# A nanobody at the surface of a DUF1540 protein

The starting design is a 117-residue nanobody modelled against a DUF1540 domain-containing protein from Lachnospiraceae, possibly just one domain of it. All structures and binding effects here come from computation rather than measurement.

Target: MATLSCDAKNCMHNDAPYCCISHICVGGTKAMTEAETCCDNFKEKGSMAMNSACGQSRPNPMVDIECKACHCVYNENYHCRAEAVNICGPSASVCDETRCATFQAK

Starting nanobody: QVQLQESGGGLVQPGGSLRLSCAASGSTSGINAMGWYRQAPGKQREPVAISLRNGSTFYAEPVKGRFTISRDNAQNKVYLQMNSLKPEDTAVYYCWLQTESDLRLSWGQGTQVTVSS

Folding the sequences together gives this model.
Amino acid sequence: MATLSCDAKNCMHNDAPYCCISHICVGGTKAMTEAETCCDNFKEKGSMAMNSACGQSRPNPMVDIECKACHCVYNENYHCRAEAVNICGPSASVCDETRCATFQAK
Amino acid sequence: QVQLQESGGGLVQPGGSLRLSCAASGSTSGINAMGWYRQAPGKQREPVAISLRNGSTFYAEPVKGRFTISRDNAQNKVYLQMNSLKPEDTAVYYCWLQTESDLRLSWGQGTQVTVSS
Repeated sequence: MATLSCDAKNCMHNDAPYCCISHICVGGTKAMTEAETCCDNFKEKGSMAMNSACGQSRPNPMVDIECKACHCVYNENYHCRAEAVNICGPSASVCDETRCATFQAK
Repeated sequence: QVQLQESGGGLVQPGGSLRLSCAASGSTSGINAMGWYRQAPGKQREPVAISLRNGSTFYAEPVKGRFTISRDNAQNKVYLQMNSLKPEDTAVYYCWLQTESDLRLSWGQGTQVTVSS
């Protein structure tokens, strides 16, 4: 569990600065920089936005973070050990335009 | 700059209670959340309890039903009432906050809580 903050306001799961889903996966299996990571759960807002995981629930800053970026110092067996994680993508319209700003190469 | 000051830590027997306090000062406008982390010996710092601006509270599973977070918004203080304490609750407890303008967490210096007979 870590505190997750995210500025990807165009994501259907975003209720700035917190995320409405309780589990995310950071992608970027071969990432050596934060720019090569992404939030796999990013989904652009659209006609389905009100069917998001937020429903009647509130955003919860405590999120379980799976991570495919195995070169990150915080990655342990595909799980993030960082205390706090920041996902950045204020202009994102696809997941590749998001990134884990907490990423740090080994 | 925001400054955080914890108090209320100490030594307590198993089954006992403590109340932690944290006061925020400095640039405290726009606080989205305040809360507590803890770091037990040999472990990573982990979230314990979070209080959002809208009054919502969240707890880590090991402390649910035993710990209660509360806030005094007029004084920018956050409290952690810890009941039914166990030896595994022994840790340094850190107050933290997050503002609208900076997604990074601001931290206090920590207060030691020791649960031992």

Numbering is sequential along each chain. The nanobody's framework meets target Met1, Thr3, Met62, Arg81 and Glu83. CDR1 rests on target Tyr18, CDR2 covers Tyr18 and the stretch from Arg58 to Met62, and CDR3 reaches Thr3, Ser5, Tyr18 and Ala84.

Every substitution is in the nanobody. Each design is built from and compared with the reference, the best design so far.

## Around target Tyr18 and Pro61

Problem 1. What happens to predicted binding with p.Ala33Val + p.Leu52Arg?

Solution. It probably deteriorates. Ala33 grazes target Tyr18, while Leu52 packs against target Tyr18 and Pro61. The variant has no reliable pose; a long, charged arginine may suit these rings poorly.

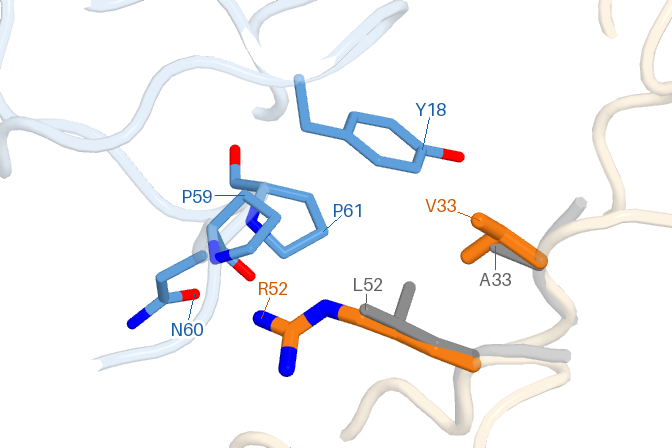
p.Leu52Arg + p.Ala33Val overlaid on the reference pose near target Tyr18 and Pro61, with old side chains gray, new ones orange and target residues blue. Dashes in these pictures mark polar contacts in a single prediction; some don't hold up in repeat predictions, and the text doesn't count them.

Problem 2. Is p.Ala33Val + p.Phe58Met worth synthesizing for tighter binding?

Solution. No, it is predicted to bind worse. Phe58 lies along target Arg58, Pro59, Asn60 and Pro61. Flexible methionine replaces its flat ring, but with placement uncertain and position 33 also changed, the cause is unresolved.

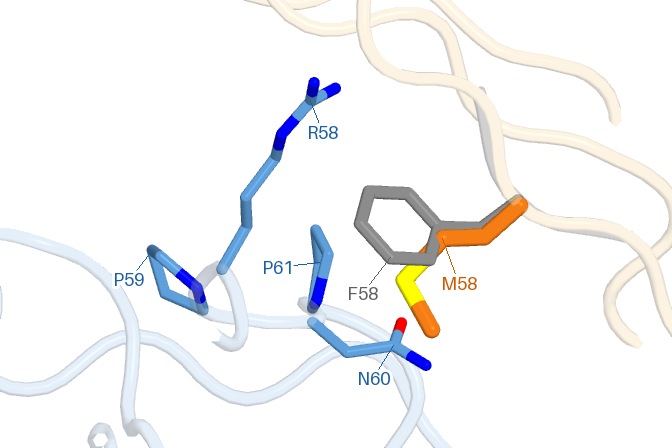
p.Phe58Met overlaid on the reference pose beside target Arg58 to Pro61.

Problem 3. Does p.Leu52Tyr + p.Leu103Thr show enhanced predicted affinity?

Solution. No, predicted affinity is diminished, and no dependable pose emerges. Tyrosine may be too bulky beside target Tyr18 and Pro61, or threonine too short to reproduce Leu103's packing on target Ser5.

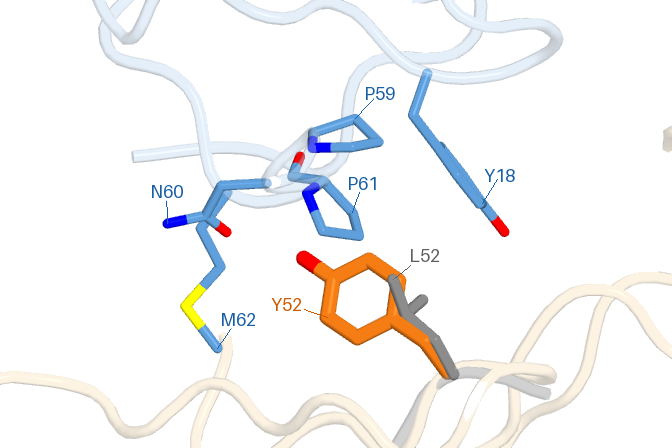
p.Leu52Tyr overlaid on the reference pose near target Tyr18 and Pro61.

Problem 4. Is tighter or looser binding expected after p.Ser56Thr + p.Phe58Trp?

Solution. Looser, by prediction. Ser56 hydrogen-bonds to target Arg58, with Phe58 packed alongside. Threonine keeps a hydroxyl and tryptophan stays aromatic, yet the pose becomes uncertain, so similar chemistry is no guarantee of fit.

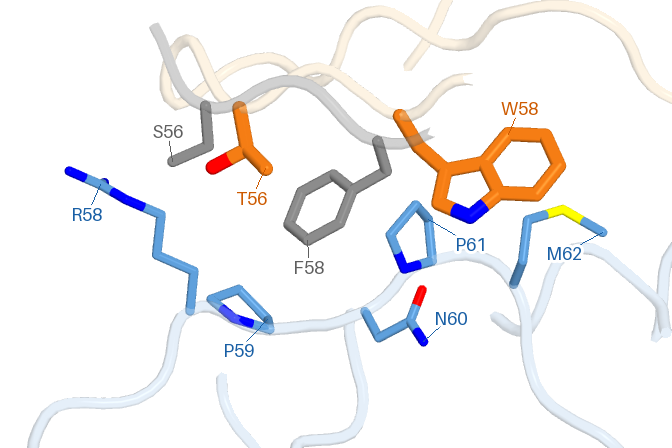
p.Phe58Trp + p.Ser56Thr beside target Arg58 to Met62.

## The target's strands and neighbouring loops

Problem 5. Is p.Leu103Asn + p.Leu105Arg tolerated without loss of predicted affinity?

Solution. No, the model suggests a loss. Leu103 rests on target Ser5, and Leu105 on target Thr3 and Ala84. Polar replacements plausibly spoil this packing, though the variant cannot be placed reliably.

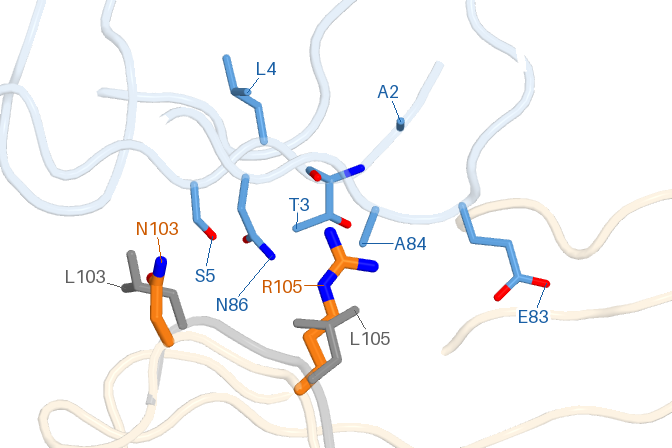
p.Leu103Asn + p.Leu105Arg overlaid on the reference pose near target Thr3, Ser5 and Ala84.

Problem 6. Rank p.Ala33Ile + p.Tyr59Gly against the reference: which is predicted to bind more strongly?

Solution. The reference is, and the variant's pose is unclear. Ala33 only brushes target Tyr18, and Tyr59 target Met62, so lost contacts explain little. Isoleucine may crowd its surroundings, or glycine may loosen CDR2.

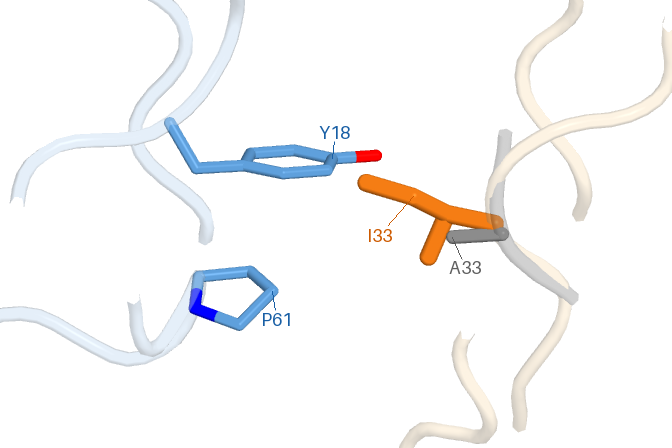
p.Ala33Ile overlaid on the reference pose near target Tyr18 and Pro61.

Problem 7. How does modelled binding respond to p.Ile50Met + p.Leu103Gly?

Solution. It probably deteriorates. Branched Ile50 sits against target Pro61 and Met62, where methionine may fit less snugly. Glycine removes the side chain covering target Ser5. No trustworthy pose results.

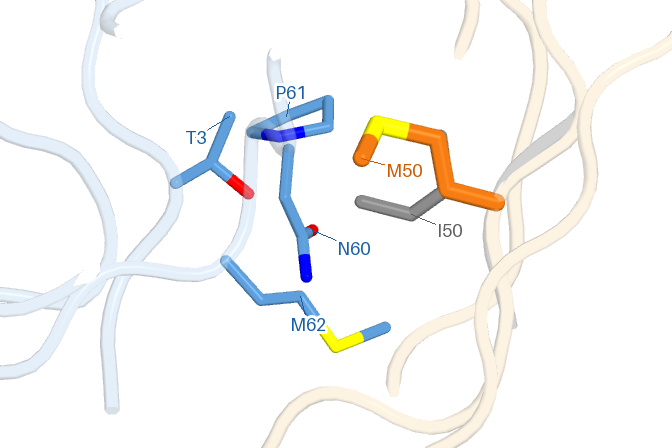
p.Ile50Met overlaid on the reference pose near target Pro61 and Met62.

Problem 8. Would p.Ser56Thr + p.Arg104Trp be worth making for tighter binding?

Solution. No, weaker binding is expected. Ser56 hydrogen-bonds to target Arg58, whereas Arg104 hardly reaches target Asn86. The variant lacks a convincing pose, and these contacts do not explain the decline.

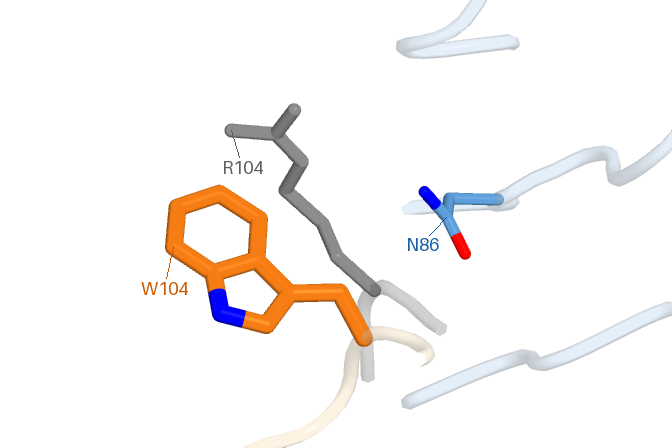
p.Arg104Trp overlaid on the reference pose beside target Asn86.

Problem 9. Does p.Gln98Phe + p.Leu105Phe enhance computed affinity?

Solution. No, computed affinity falls, and placement is uncertain. Phenylalanine cannot make Gln98's hydrogen bonds to target Ser5 and Tyr18. At position 105, a ring may also be too large against target Thr3 and Ala84.

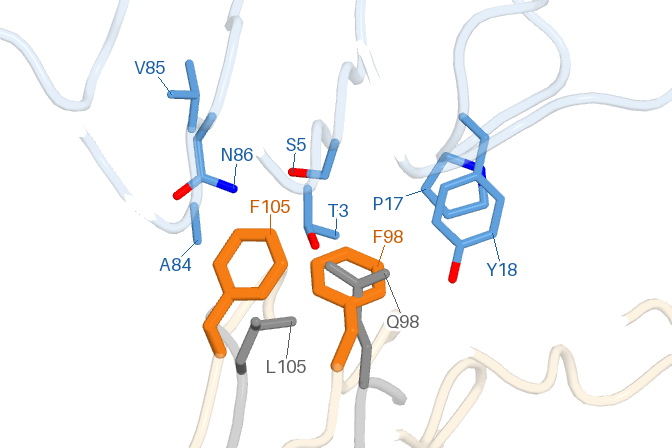
p.Leu105Phe + p.Gln98Phe near target Thr3, Ser5, Tyr18 and Ala84.

## The CDR2 face and its flanks

Problem 10. Does the model give tighter or looser binding after p.Ser56Thr + p.Phe58His?

Solution. Looser in the model, with no settled pose. Histidine puts a smaller, polar ring where Phe58 meets target Arg58 to Pro61. All three Thr56 designs fare worse, but each carries another substitution, so threonine's role remains unproven.

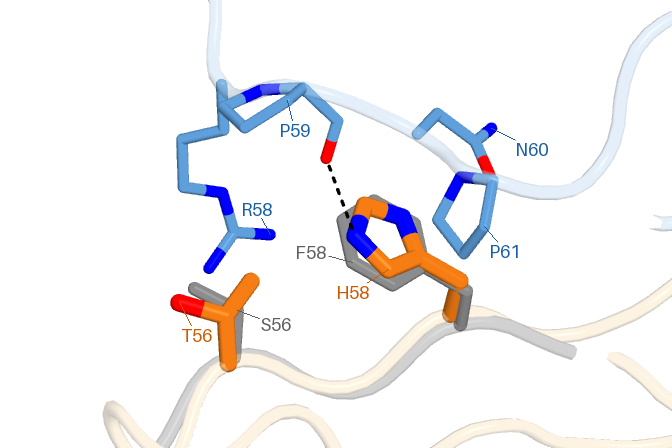
p.Phe58His + p.Ser56Thr beside target Arg58 to Pro61.

Problem 11. Is p.Asn32Ser + p.Leu52Ile tolerated without loss of predicted affinity?

Solution. Yes, and predicted affinity even improves. Ser32 retains Asn32's packing on target Tyr18 and adds a hydrogen bond to it. Ile52 keeps leucine's contacts with target Tyr18 and Pro61, suggesting that a compact aliphatic side chain suits these rings.

Elsewhere, Pro47 gains packing on target Ala2 and Trp96 on target Thr3. Tyr37 loses its hydrogen bond to the target Thr3 backbone, and Leu105 leaves target Thr3 and Ala84. Neither substitution can take sole credit, and both enter the new reference.

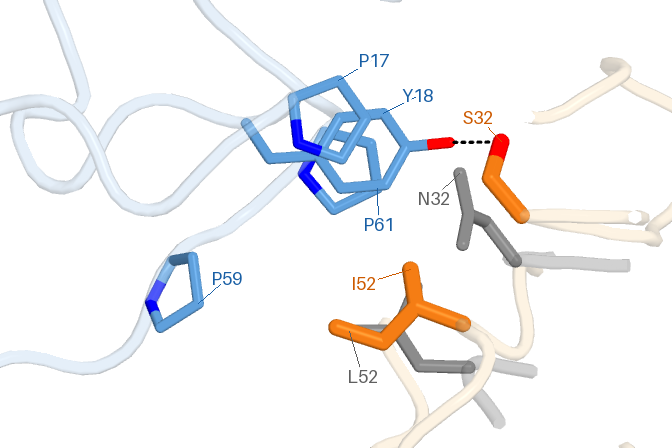
p.Leu52Ile + p.Asn32Ser near target Pro17, Tyr18 and Pro61.

Problem 12. Which ranks higher for predicted binding, p.Gln98Lys + p.Leu103Trp or the reference?

Solution. The reference, predicted to bind far more strongly. Lysine replaces the neutral amide bonded to target Ser5 and Tyr18 with a charge. Tryptophan may overfill Leu103's place, now against target Ser5 and Pro17. No credible pose remains.

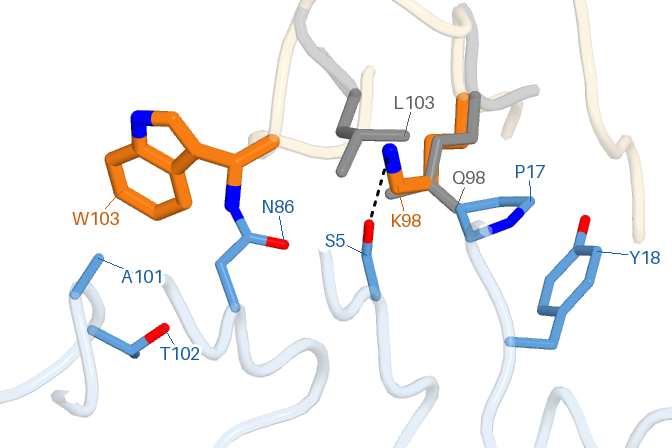
p.Leu103Trp + p.Gln98Lys near target Ser5, Pro17 and Tyr18.

Problem 13. What happens to computed binding with p.Ser32Leu + p.Phe58Ser?

Solution. It probably deteriorates. Leu32 packs on target Pro17 and Tyr18 but forfeits serine's hydrogen bond. Ser58 trades Phe58's packing along target Pro59 to Pro61 for a hydrogen bond to target Asn60.

Tyr37 regains its bond to the target Thr3 backbone, and Ile52 reaches target Pro59. However, Pro47 leaves target Ala2, Trp96 leaves target Thr3, and Gln98 loses its bond to target Ser5. The packing surrendered may outweigh the gains here.

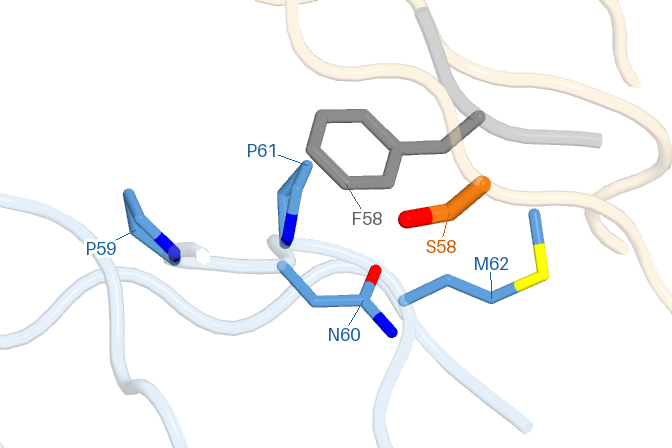
p.Phe58Ser beside target Pro59 to Met62.

Problem 14. Is p.Phe58Gly + p.Leu103Val worth synthesizing for tighter binding?

Solution. No, it is predicted to bind much worse. Glycine offers target Pro59 to Pro61 neither side-chain packing nor a hydroxyl, and valine shortens the reach toward target Ser5 and Pro17. Together these changes may explain why the pose becomes unreliable.

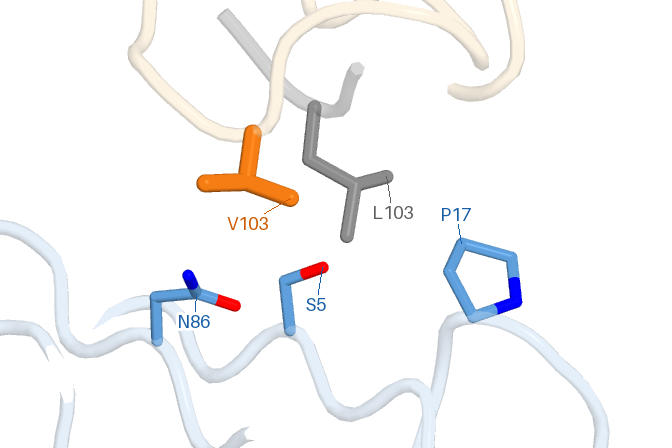
p.Leu103Val near target Ser5 and Pro17.

Problem 15. Does p.Ile50Met + p.Leu103Thr show enhanced modelled affinity?

Solution. No, modelled affinity is greatly diminished, with no secure placement. As in design 7, the residue against target Pro61 and Met62 changes together with the one covering target Ser5, so their effects stay inseparable.

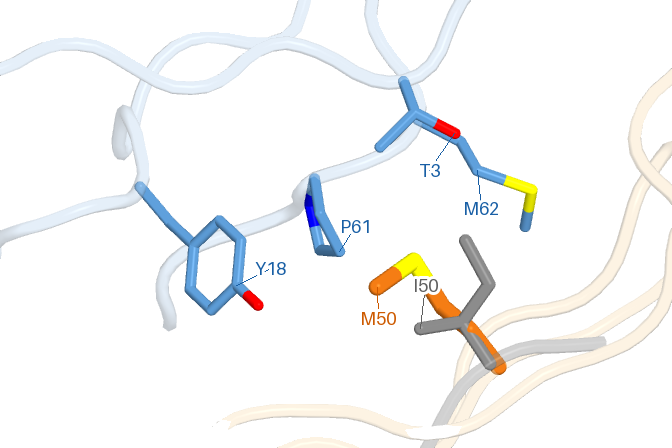
p.Ile50Met near target Pro61 and Met62.

Problem 16. Is binding predicted to be tighter or looser after p.Phe58Leu + p.Leu103Thr?

Solution. Much looser, the prediction says, and the pose is doubtful. Leucine keeps hydrophobic character beside target Pro59 to Pro61, while threonine reduces it at target Ser5 and Pro17. Thr103 has now fared worse with three different partners, hinting that leucine matters there.

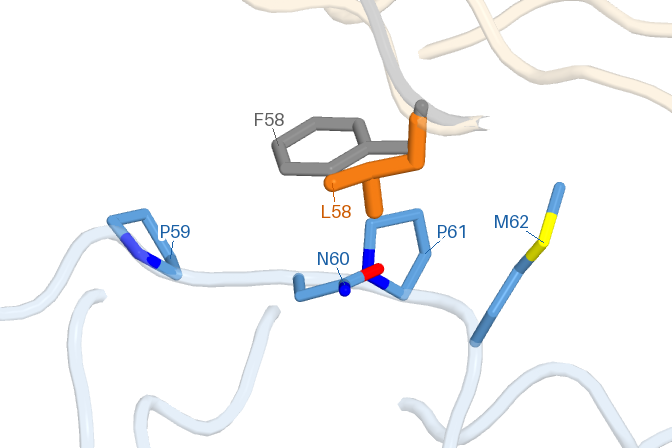
p.Phe58Leu overlaid on the reference pose beside target Pro59 to Met62.

## Target Pro17, Thr3 and the Arg58 loop

Problem 17. Is p.Ser32Leu + p.Trp96Phe tolerated without loss of computed affinity?

Solution. Yes, computed affinity even rises. Leu32 exchanges serine's contacts with target Tyr18 for nonpolar packing on target Pro17. Phe96 only skims target Thr3, where Trp96 packs.

Tyr37 recovers its bond to the target Thr3 backbone, and Leu105 returns to target Thr3 and Ala84, although Pro47 leaves target Ala2 and Gln98 loses its bond to target Ser5. The smaller ring may let the strands settle closer, but its effect is not isolated. Both substitutions carry forward.

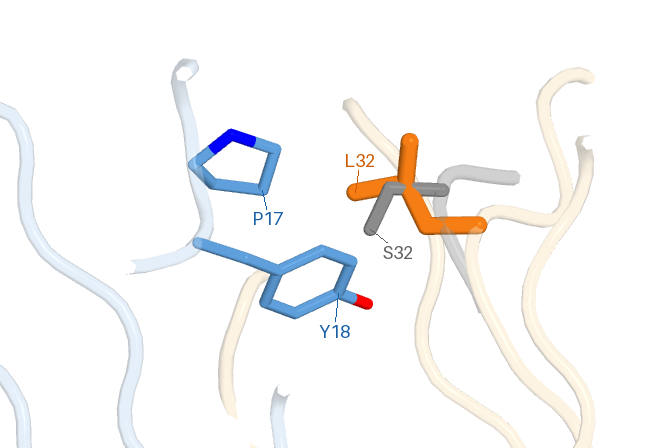
p.Ser32Leu near target Pro17 and Tyr18.

Problem 18. Rank p.Ser56Tyr + p.Phe58Ser against the reference: which is predicted to bind more strongly?

Solution. The variant appears stronger in the prediction and becomes the reference. Ser56 scarcely meets target Arg58, whereas Tyr56 packs against target Arg58 and Pro59. Phe58 rests on target Asn60 and Pro61; Ser58 hydrogen-bonds to target Arg58 and Asn60 and packs on target Pro61 and Met62.

Ile52 also reaches target Pro59, and Arg53 gains a salt bridge to target Asp15 and a hydrogen bond to its backbone. Ser58 accompanies a decline in design 13, so its value may depend on context, perhaps on Tyr56 supplying the aromatic packing.

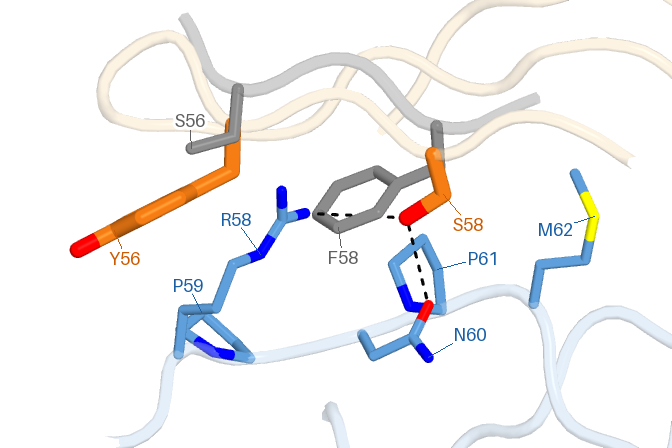
p.Phe58Ser + p.Ser56Tyr beside target Arg58 to Met62.

## What this target wants from a binder

Design 18 is the best overall, with a confidently modelled interface and far better predicted binding than the start. It carries p.Asn32Leu + p.Leu52Ile + p.Ser56Tyr + p.Phe58Ser + p.Trp96Phe.

Final nanobody: QVQLQESGGGLVQPGGSLRLSCAASGSTSGILAMGWYRQAPGKQREPVAISIRNGYTSYAEPVKGRFTISRDNAQNKVYLQMNSLKPEDTAVYYCFLQTESDLRLSWGQGTQVTVSS

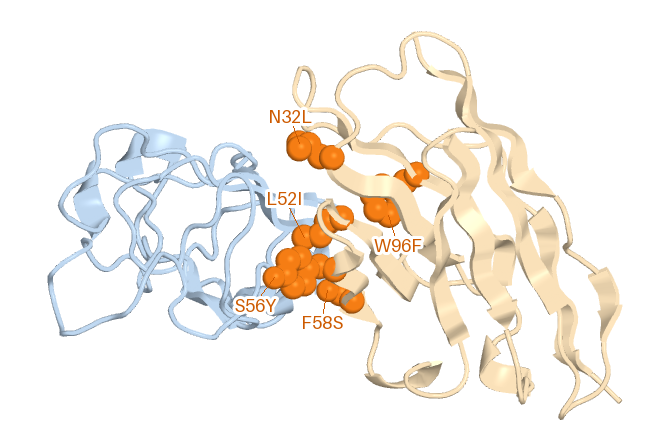
The final complex, with the target pale blue, the nanobody pale orange and the side chains that differ from the start as orange spheres.

The predictions favor aliphatic side chains against the target's rings: Leu32 on Pro17, Ile50 on Pro61 and Met62, and Ile52 on Tyr18, Pro59 and Pro61. Along the target's Arg58 loop, they favor aromatic Tyr56 paired with small, hydrogen-bonding Ser58. Positively charged Arg53 complements target Asp15.

In CDR3, they favor Gln98's amide for target Tyr18, leucines at 103 and 105 for target Ser5, Thr3 and Ala84, and Phe96 alongside Leu32. The framework contacts persist, though never tested by substitution: Tyr37 with target Thr3 and Glu83, Gln44 with target Arg81, Arg45's salt bridge to target Glu83, and Pro47 with target Met1 and Met62.

The predictions discourage enlarging Ala33, placing methionine at 50, arginine or tyrosine at 52 or threonine at 56, and replacing Gln98, Leu103 or Leu105. Because every design changes two positions, each warning is an inference from paired substitutions.